Mutating a nanobody against a phage tail assembly protein

The surface the nanobody covers combines helices, strands and loops, with hydrophobic side chains lying among charged and polar ones. It belongs to a phage tail assembly protein from Desulfocurvibacter africanus, possibly just one domain of it.

Target sequence: MSDIRSITLDTPVDVDGQKTSQLSLRVSRKVRDRLAAARLARESYGREHGNEETEICLFAVLAGVPVQSIEELEIADYAKLQEAYAGDGFLSRSPSSGGPSSPSAATQAGD

Starting nanobody: EVQLQASGGGFVQPGGSLRLSCAASGSTSKIYNVGWFRQAPGKEREFVSAIESYYYDESYYADSVKGRFTISRDNSKNTVYLQMNSLRAEDTATYYCAPLAGLNLGGEYDYWGQGTQVTVSS

Backbone model:
């Protein structure tokens, strides 16, 4: 089922010594991805991490890159990941409810 | 920089099978993400299959090969295989493998090597 979204970065990032201007984000509905993100967040940021750190780790899991590669993204490029993921409403930050990472409801923003 | 070499191509009749290999040369470093791509004459290079092992094993297939091809890995040999069954004439192409920077299925890789030819013809 995985829907893969390709994201073109304005600023290339390093992935294990390889510079890339493209990331592919697996837009997944599988619980295992969220569990992997939670584990990675505890390992990378400790038990008292916030939602922002969990989201960074989720994107690392969904893109198959080290956490550092997501941390190194410029804010504008990080927002592209948020929009690509929130396009199906999974982590969307709607104007009426607010969320940790999306500026608007994703069902209208994707295109 | 790790270089991957594809091998195992050949001539096969429709309905036949081949197994391609993708092995690192001159390196002992584990390659976590490997993609297979192919290019037929007169067509653009296209994604075939990938294996991602960074956080857990995950396999991906283009719709055109799903159910017929199986990607696998032998960690003891640092080798990735593409088992191709029920081959069709449209599978005729040069097949390439490459290390992926994360799950980058678009094939962002500067050097593809010579690849291995797969020809499916009666």
């Amino acid at each position: 089922m995985s829907d893969i979204r390709s994201i073109t970065l304005d600023t290339p990032v390093d992935v294990d010594g390889q510079k890339t201007s493209q990331l592919s984000l697996r837009v997944s509905r599988k619980v295992r991805d969220r569990l992997a993100a939670a584990r990675l967040a505890r390992e990378s940021y400790g038990r008292e991490h916030g939602n922002e750190e969990t989201e960074i780790c989720l994107f690392a899991v969904l893109a198959g890159v080290p956490v550092q590669s997501i941390e190194e993204l410029e804010i504008a490029d990080y927002a592209k990941l948020q929009e690509a993921y929130a396009g199906d409403g999974f982590l969307s930050r709607s104007p009426s409810s607010g969320g940790p990472s999306s500026p608007s409801a994703a069902t209208q923003a994707g295109d | 920089e790790v270089q991957l070499q594809a091998s195992g191509g050949g001539f096969v009749q429709p309905g036949g099978s081949l197994r391609l290999s993708c092995a690192a040369s001159g390196s002992t470093s584990k390659i976590y993400n490997v993609g297979w791509f192919r290019q037929a004459p007169g067509k653009e290079r296209e994604f075939v299959s990938a294996i991602e092992s960074y956080y857990y094993d995950e396999s991906y297939y283009a719709d055109s090969v799903k159910g017929r091809f199986t990607i696998s890995r032998d960690n003891s040999k640092n080798t990735v295989y593409l088992q191709m069954n029920s081959l069709r004439a449209e599978d005729t192409a040069t097949y390439y493998c490459a290390p992926l920077a994360g799950l980058n299925l678009g094939g962002e890789y500067d050097y593809w090597g010579q690849g291995t030819q797969v020809t499916v013809s009666s």

Numbering runs sequentially along each chain and follows no antibody scheme. At the start, the binder's CDR2 lies against the target's helical residues R32, A36, L40, A60 and V61 and the loop from G64 to P66, while CDR3 reaches strand residues such as I4, V15, T20 and S24. Mutations are always in the binder, and each step is compared with the running best, initially the starting nanobody. All structures and binding effects here are computed, and none is measured.

Step 1 is N33Y in CDR1, where the asparagine hydrogen bonds to the backbone of target G64. The predicted effect on binding is detrimental. No reliable pose emerges, so the new contacts are unknown. A tyrosine is probably too long to make the same close approach to the backbone.

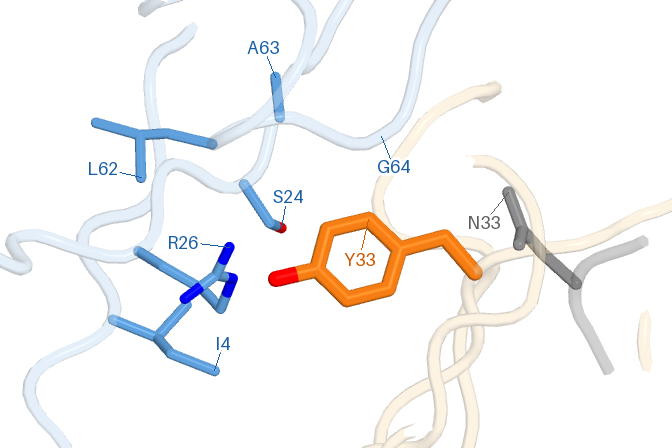
N33Y near target L62, A63 and G64, with the old side chain in gray, the new one in orange and target residues in blue. Throughout, dashed lines are the polar contacts of just the one model drawn; some don't hold up in repeat predictions, and the text doesn't count them.

Step 2 pairs Y55F in CDR2 with L100A in CDR3. Y55 rests on target L40, A60, V61 and V65 and hydrogen bonds to the V65 backbone, while L100 only grazes target Q18. The pair weakens predicted affinity, and the binder's placement becomes uncertain. Phenylalanine keeps the ring but lacks the hydroxyl, which may matter, though L100A could equally be responsible.

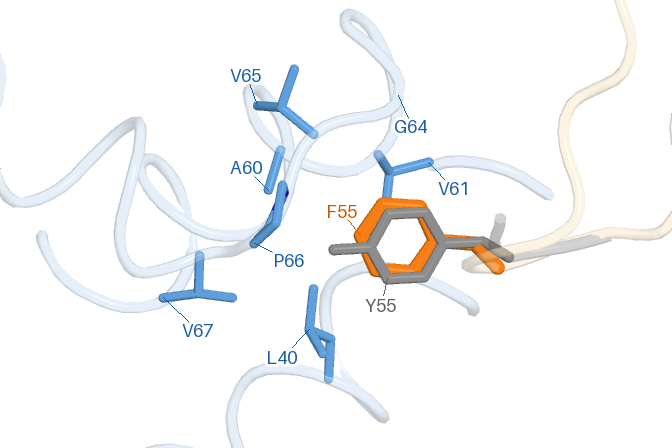
Y55F with target L40, A60, V61 and V65.

Step 3 is G102H, at a CDR3 glycine that brushes target V15, A63, G64 and V65. The expected effect on affinity is detrimental, with no trustworthy pose. Glycine may let the loop pass close to the target where there is little room for a side chain.

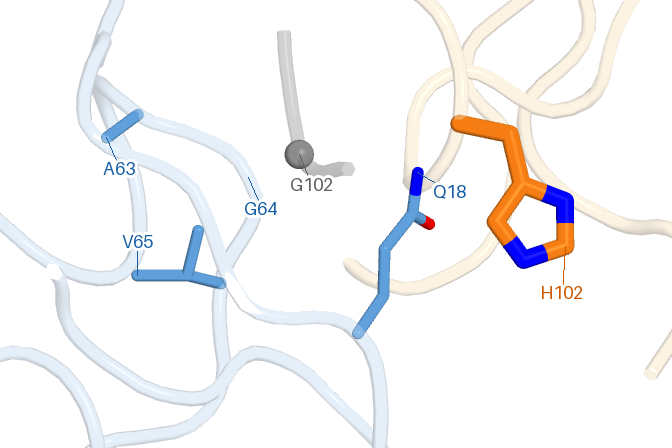
G102H overlaid on the earlier pose, with target Q18, A63, G64 and V65.

Step 4 is E58W, replacing a CDR2 glutamate that forms a salt bridge with target R32. Introducing it brings a decline in modelled binding and leaves the docking unresolved. Tryptophan gives up the charge pair, and its broad, rigid ring may be hard to fit in exchange.

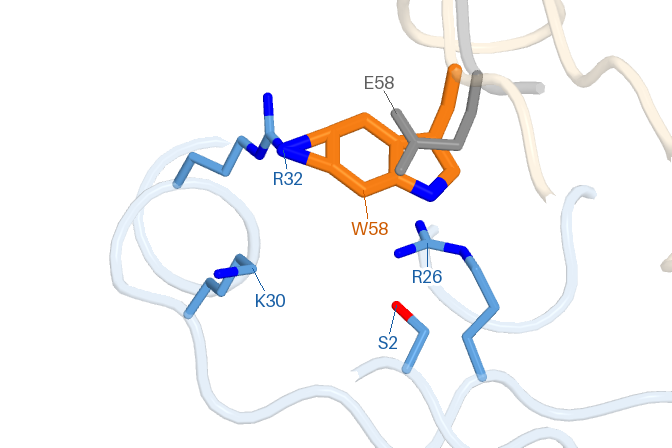
E58W with target R26, K30 and R32.

Step 5 is Y56R in CDR2. The tyrosine hydrogen bonds to target R26 and D33 and lies against R32, A36 and V61. Arginine here is predicted to disfavor binding, and no clear pose results. It removes those ring contacts and may bring a positive charge too near the target's arginines.

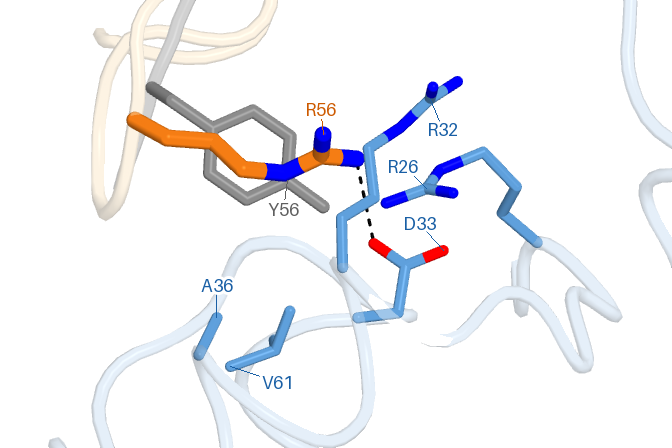
Y56R with target R26, R32, D33, A36 and V61.

Step 6 is L100W, at the leucine that grazes target Q18. The computed effect on binding is detrimental, and the complex is poorly defined. So slight an original contact does little to explain this, though a large ring could disturb the shape of CDR3.

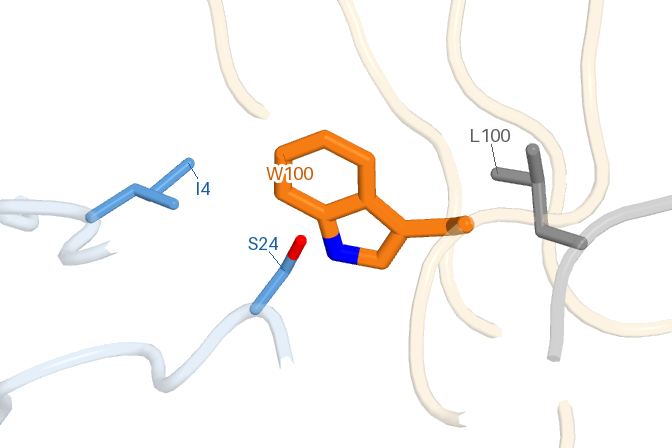
L100W with target I4 and S24.

Step 7 is Y56E, at the tyrosine that reaches target R26, R32, D33, A36 and V61. It lowers predicted affinity, again without a dependable pose. A negative charge might suit the target's arginines, but in this background it apparently does not make up for the tyrosine's contacts.

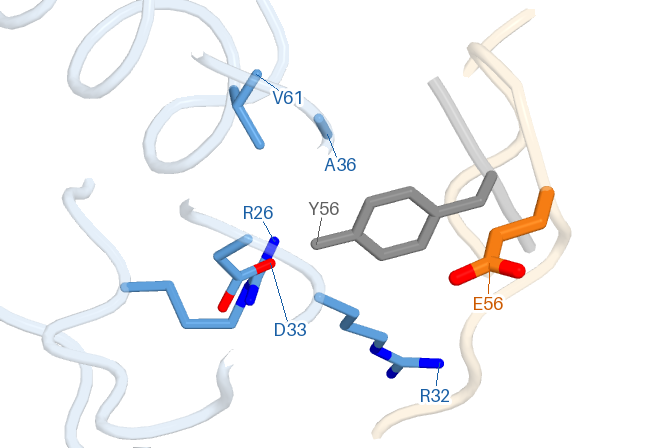
Y56E overlaid on the earlier pose, with target R26, R32 and D33.

Step 8 combines Y54L in CDR2 with G102P. Y54 hydrogen bonds to target D16 and leans on D16 and P66, and G102 skims target V15 and A63 to V65. The expected effect on affinity is unfavorable, and the binder has no settled position. Leucine cannot make the hydrogen bond and proline restricts the backbone, but their effects cannot be separated.

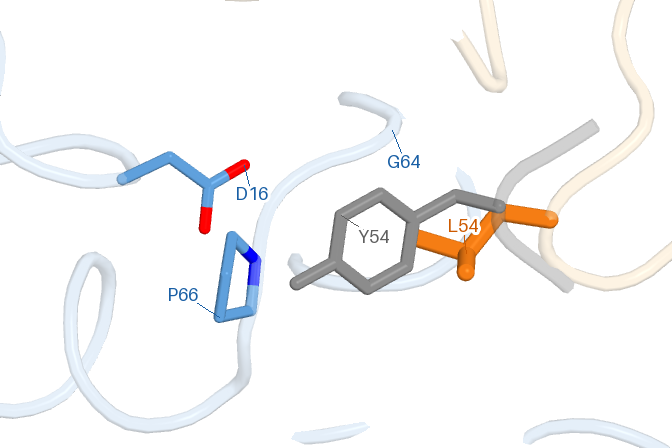
Y54L with target D16, G64 and P66.

Step 9 is N104D, at a CDR3 asparagine that hydrogen bonds to the backbone of target Q22. With it comes a decline in predicted binding and an uncertain pose. Aspartate has nearly the same shape but cannot donate a hydrogen bond, so the site may need a donor or tolerate charge poorly.

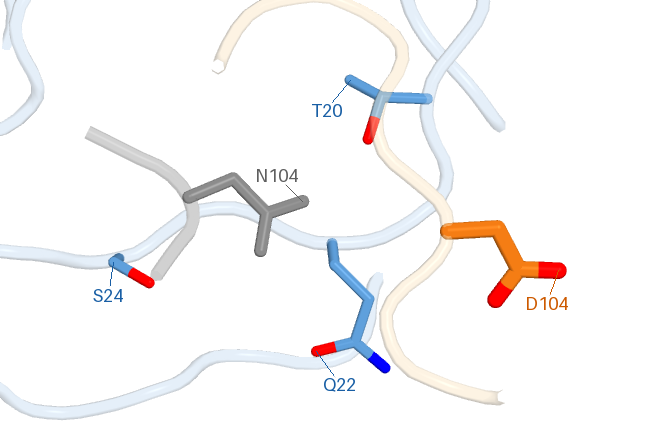
N104D overlaid on the earlier pose, with target T20, Q22 and S24.

Step 10 makes A101E and Y109W, both in CDR3. A101 nestles against target V15, Q18 and T20, while Y109 has only a passing contact with Q18. Together they disfavor binding in the model, which gives no convincing complex. Glutamate may crowd the alanine's site and sit too near target D16, although the tryptophan could contribute.

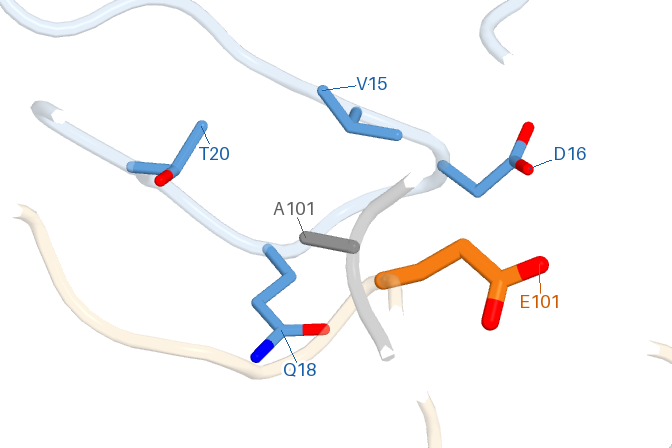
A101E overlaid on the earlier pose, with target V15, D16, Q18 and T20.

Step 11 is Y56D, again replacing the ring that lies on target R32, A36 and V61 and whose residue hydrogen bonds to R26 and D33. The predicted effect on binding is detrimental, with the placement in doubt. Both charges have now fared badly here in the starting nanobody, suggesting that this background relies on the tyrosine's contacts.

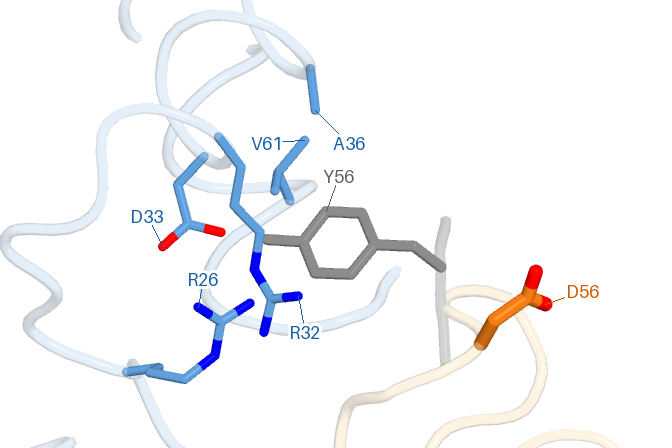
Y56D overlaid on the earlier pose, with target R26, R32 and D33.

Step 12 pairs E58I with L105F in CDR3. E58 holds the salt bridge to target R32, and L105 sits against target I4. The pair improves predicted affinity and becomes the running best. I58 now rests on target R26, F105 touches I4 only lightly, and binder Y56 and Y60 lose their hydrogen bonds to R26. Isoleucine may suit the arginine's aliphatic stem better than tryptophan did, but neither mutation is tested alone and the contacts do not clearly explain the gain.

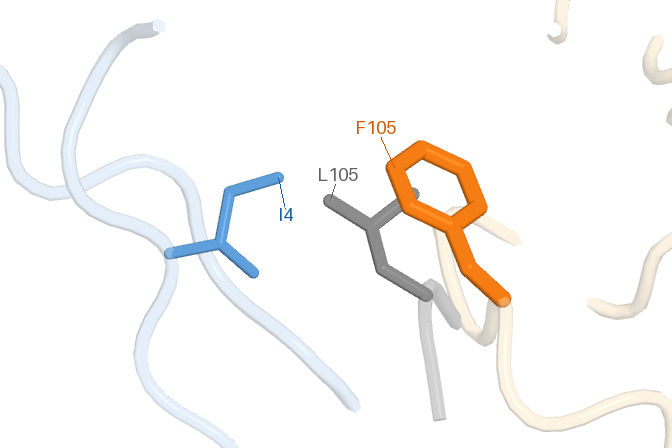
L105F with target I4.

Step 13 combines Y32V in CDR1 with Y55S. Y32 has no persistent target contact, whereas Y55 covers target L40, A60, V61, G64 and V65 and hydrogen bonds to the V65 backbone. The expected effect on affinity is strongly detrimental, and no reliable pose remains. Serine would leave that hydrophobic patch largely uncovered, a plausible cause, though Y32V may share the blame.

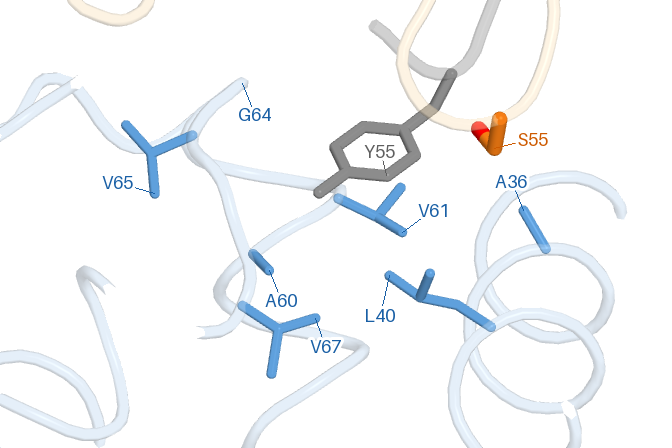
Y55S with target L40, A60, V61 and V65.

Step 14 is Y54L alone. In the running best, Y54 hydrogen bonds to target D16 and contacts D16, G64, V65 and P66. Introducing leucine brings a large decline in modelled binding and an unresolved pose. In this background the binder seems to depend on the tyrosine, perhaps for its bond to D16.

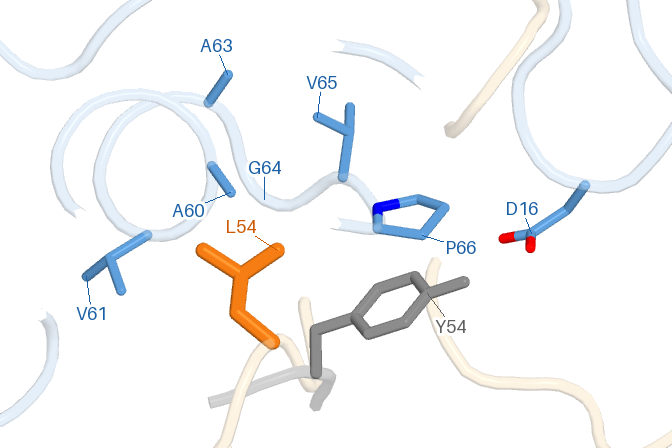
Y54L overlaid on the earlier pose, with target D16, G64, V65 and P66.

Step 15 pairs Y54F with G102L, changing the tyrosine bonded to target D16 and the glycine that skims target A63 to V65. The pair is predicted to strongly disfavor binding, and the docking is uncertain. The missing hydroxyl, crowding at position 102, or both could account for it.

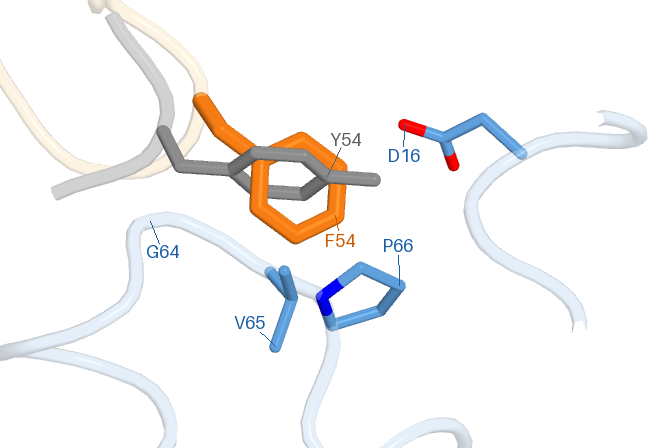
Y54F overlaid on the earlier pose, with target D16, G64, V65 and P66.

Step 16 makes E52N and Y56E, both in CDR2. E52 lies against target G64. Y56 now rests on target R26 and V61 and hydrogen bonds to D33 and the R32 backbone. The predicted effect on binding is favorable, and both mutations join the running best.

N52 keeps the G64 contact and adds a hydrogen bond to its backbone, while E56 just reaches target R39. Binder Y55 gains a hydrogen bond to the target V67 backbone but loses its G64 contact, and binder N104 gains one to target S24. Binder L103 picks up target I4 and loses its backbone bond to A63, and binder N33 loses its bond to target G64. Y56E did poorly alone in step 7, so context evidently matters. With E52 and E58 both replaced, CDR2 is less acidic and may accept a new glutamate more readily, while asparagine offers G64 a donor that glutamate lacks.

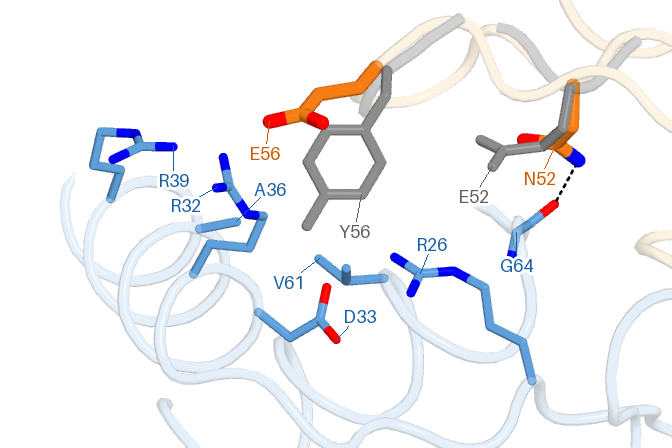
Y56E and E52N with target R26, R32, R39 and G64.

Step 17 is Y54L on this background, where Y54 still hydrogen bonds to target D16 and contacts D16, G64, V65 and P66. The mutation improves predicted affinity and is carried forward. L54 settles on target V65 and P66, a good nonpolar match, and binder Y32 takes over the hydrogen bond and packing with target D16. Binder L103 loses its contact with target I4. The same mutation was very costly in step 14, and only E52N and Y56E distinguish the backgrounds. They may shift the binder enough for Y32 to serve D16.

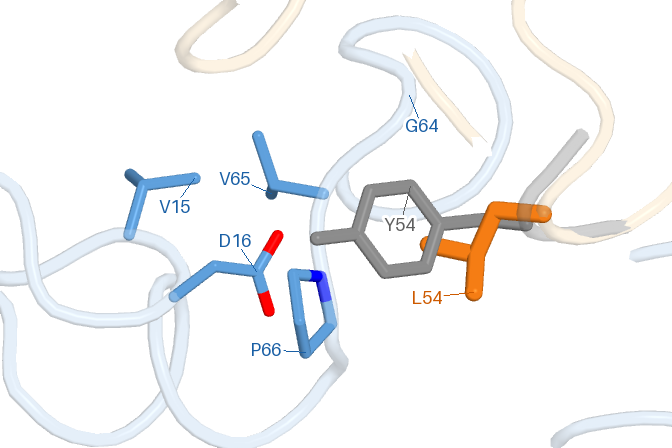
Y54L with target D16, V65 and P66.

Step 18 pairs I31L in CDR1 with G107P in CDR3, neither position having a lasting target contact. Essentially no effect on affinity is expected, and the running best stays as it is. The new residues also stay clear of the target, which probably explains the indifference.

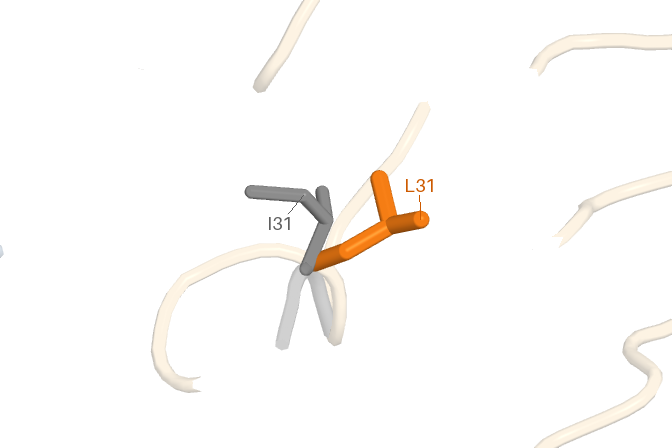
I31L, with no target residue near enough to be drawn.

The best design overall is that of step 17, carrying E52N, Y54L, Y56E, E58I and L105F. It is predicted to bind far better than the start, with moderate confidence in the modelled interface.

Final nanobody: EVQLQASGGGFVQPGGSLRLSCAASGSTSKIYNVGWFRQAPGKEREFVSAINSLYEDISYYADSVKGRFTISRDNSKNTVYLQMNSLRAEDTATYYCAPLAGLNFGGEYDYWGQGTQVTVSS

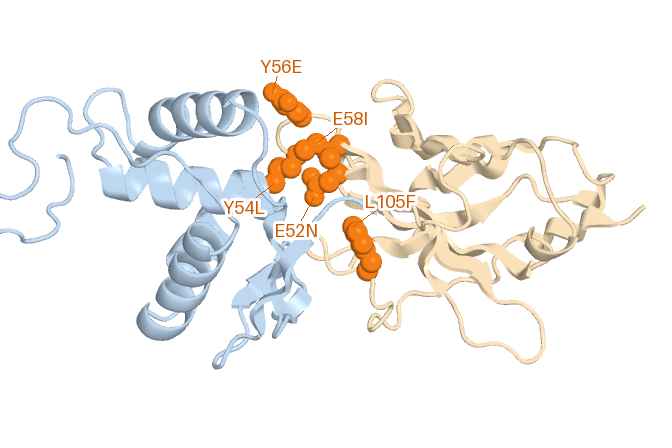
The final complex, with the target in pale blue, the binder in pale orange and side chains that differ from the start as orange spheres.

On this target the predictions favor an interface centered on CDR2. Binder Y55 covers the target's L40, A60, V61 and V65 and hydrogen bonds to the backbone of V65 and V67. Around it they favor a small polar donor at binder position 52 for target G64, an acid at 56 that in the final model forms a salt bridge with target R39, and an aliphatic side chain at 58 that joins binder Y60 on target R26. Target D16 appears to need a tyrosine partner, and leucine at binder position 54 is favored only when binder Y32 fills that role.

In CDR3 the predictions favor keeping A101 small against target V15 and Q18, glycine at 102, L103 on target S24, R26 and A63, a neutral N104 bonding to target T20, Q22 and S24, and a hydrophobic residue at 105 on target I4. They argue against large rings at binder positions 33, 58 and 100 and against aspartate at 104. Designs that altered binder Y55, A101 or G102 also fared worse, though mostly with a second mutation present. At binder positions 54 and 56 the predicted preference depends on the surrounding residues, so a mutation disfavored in one background can be worth retrying in another.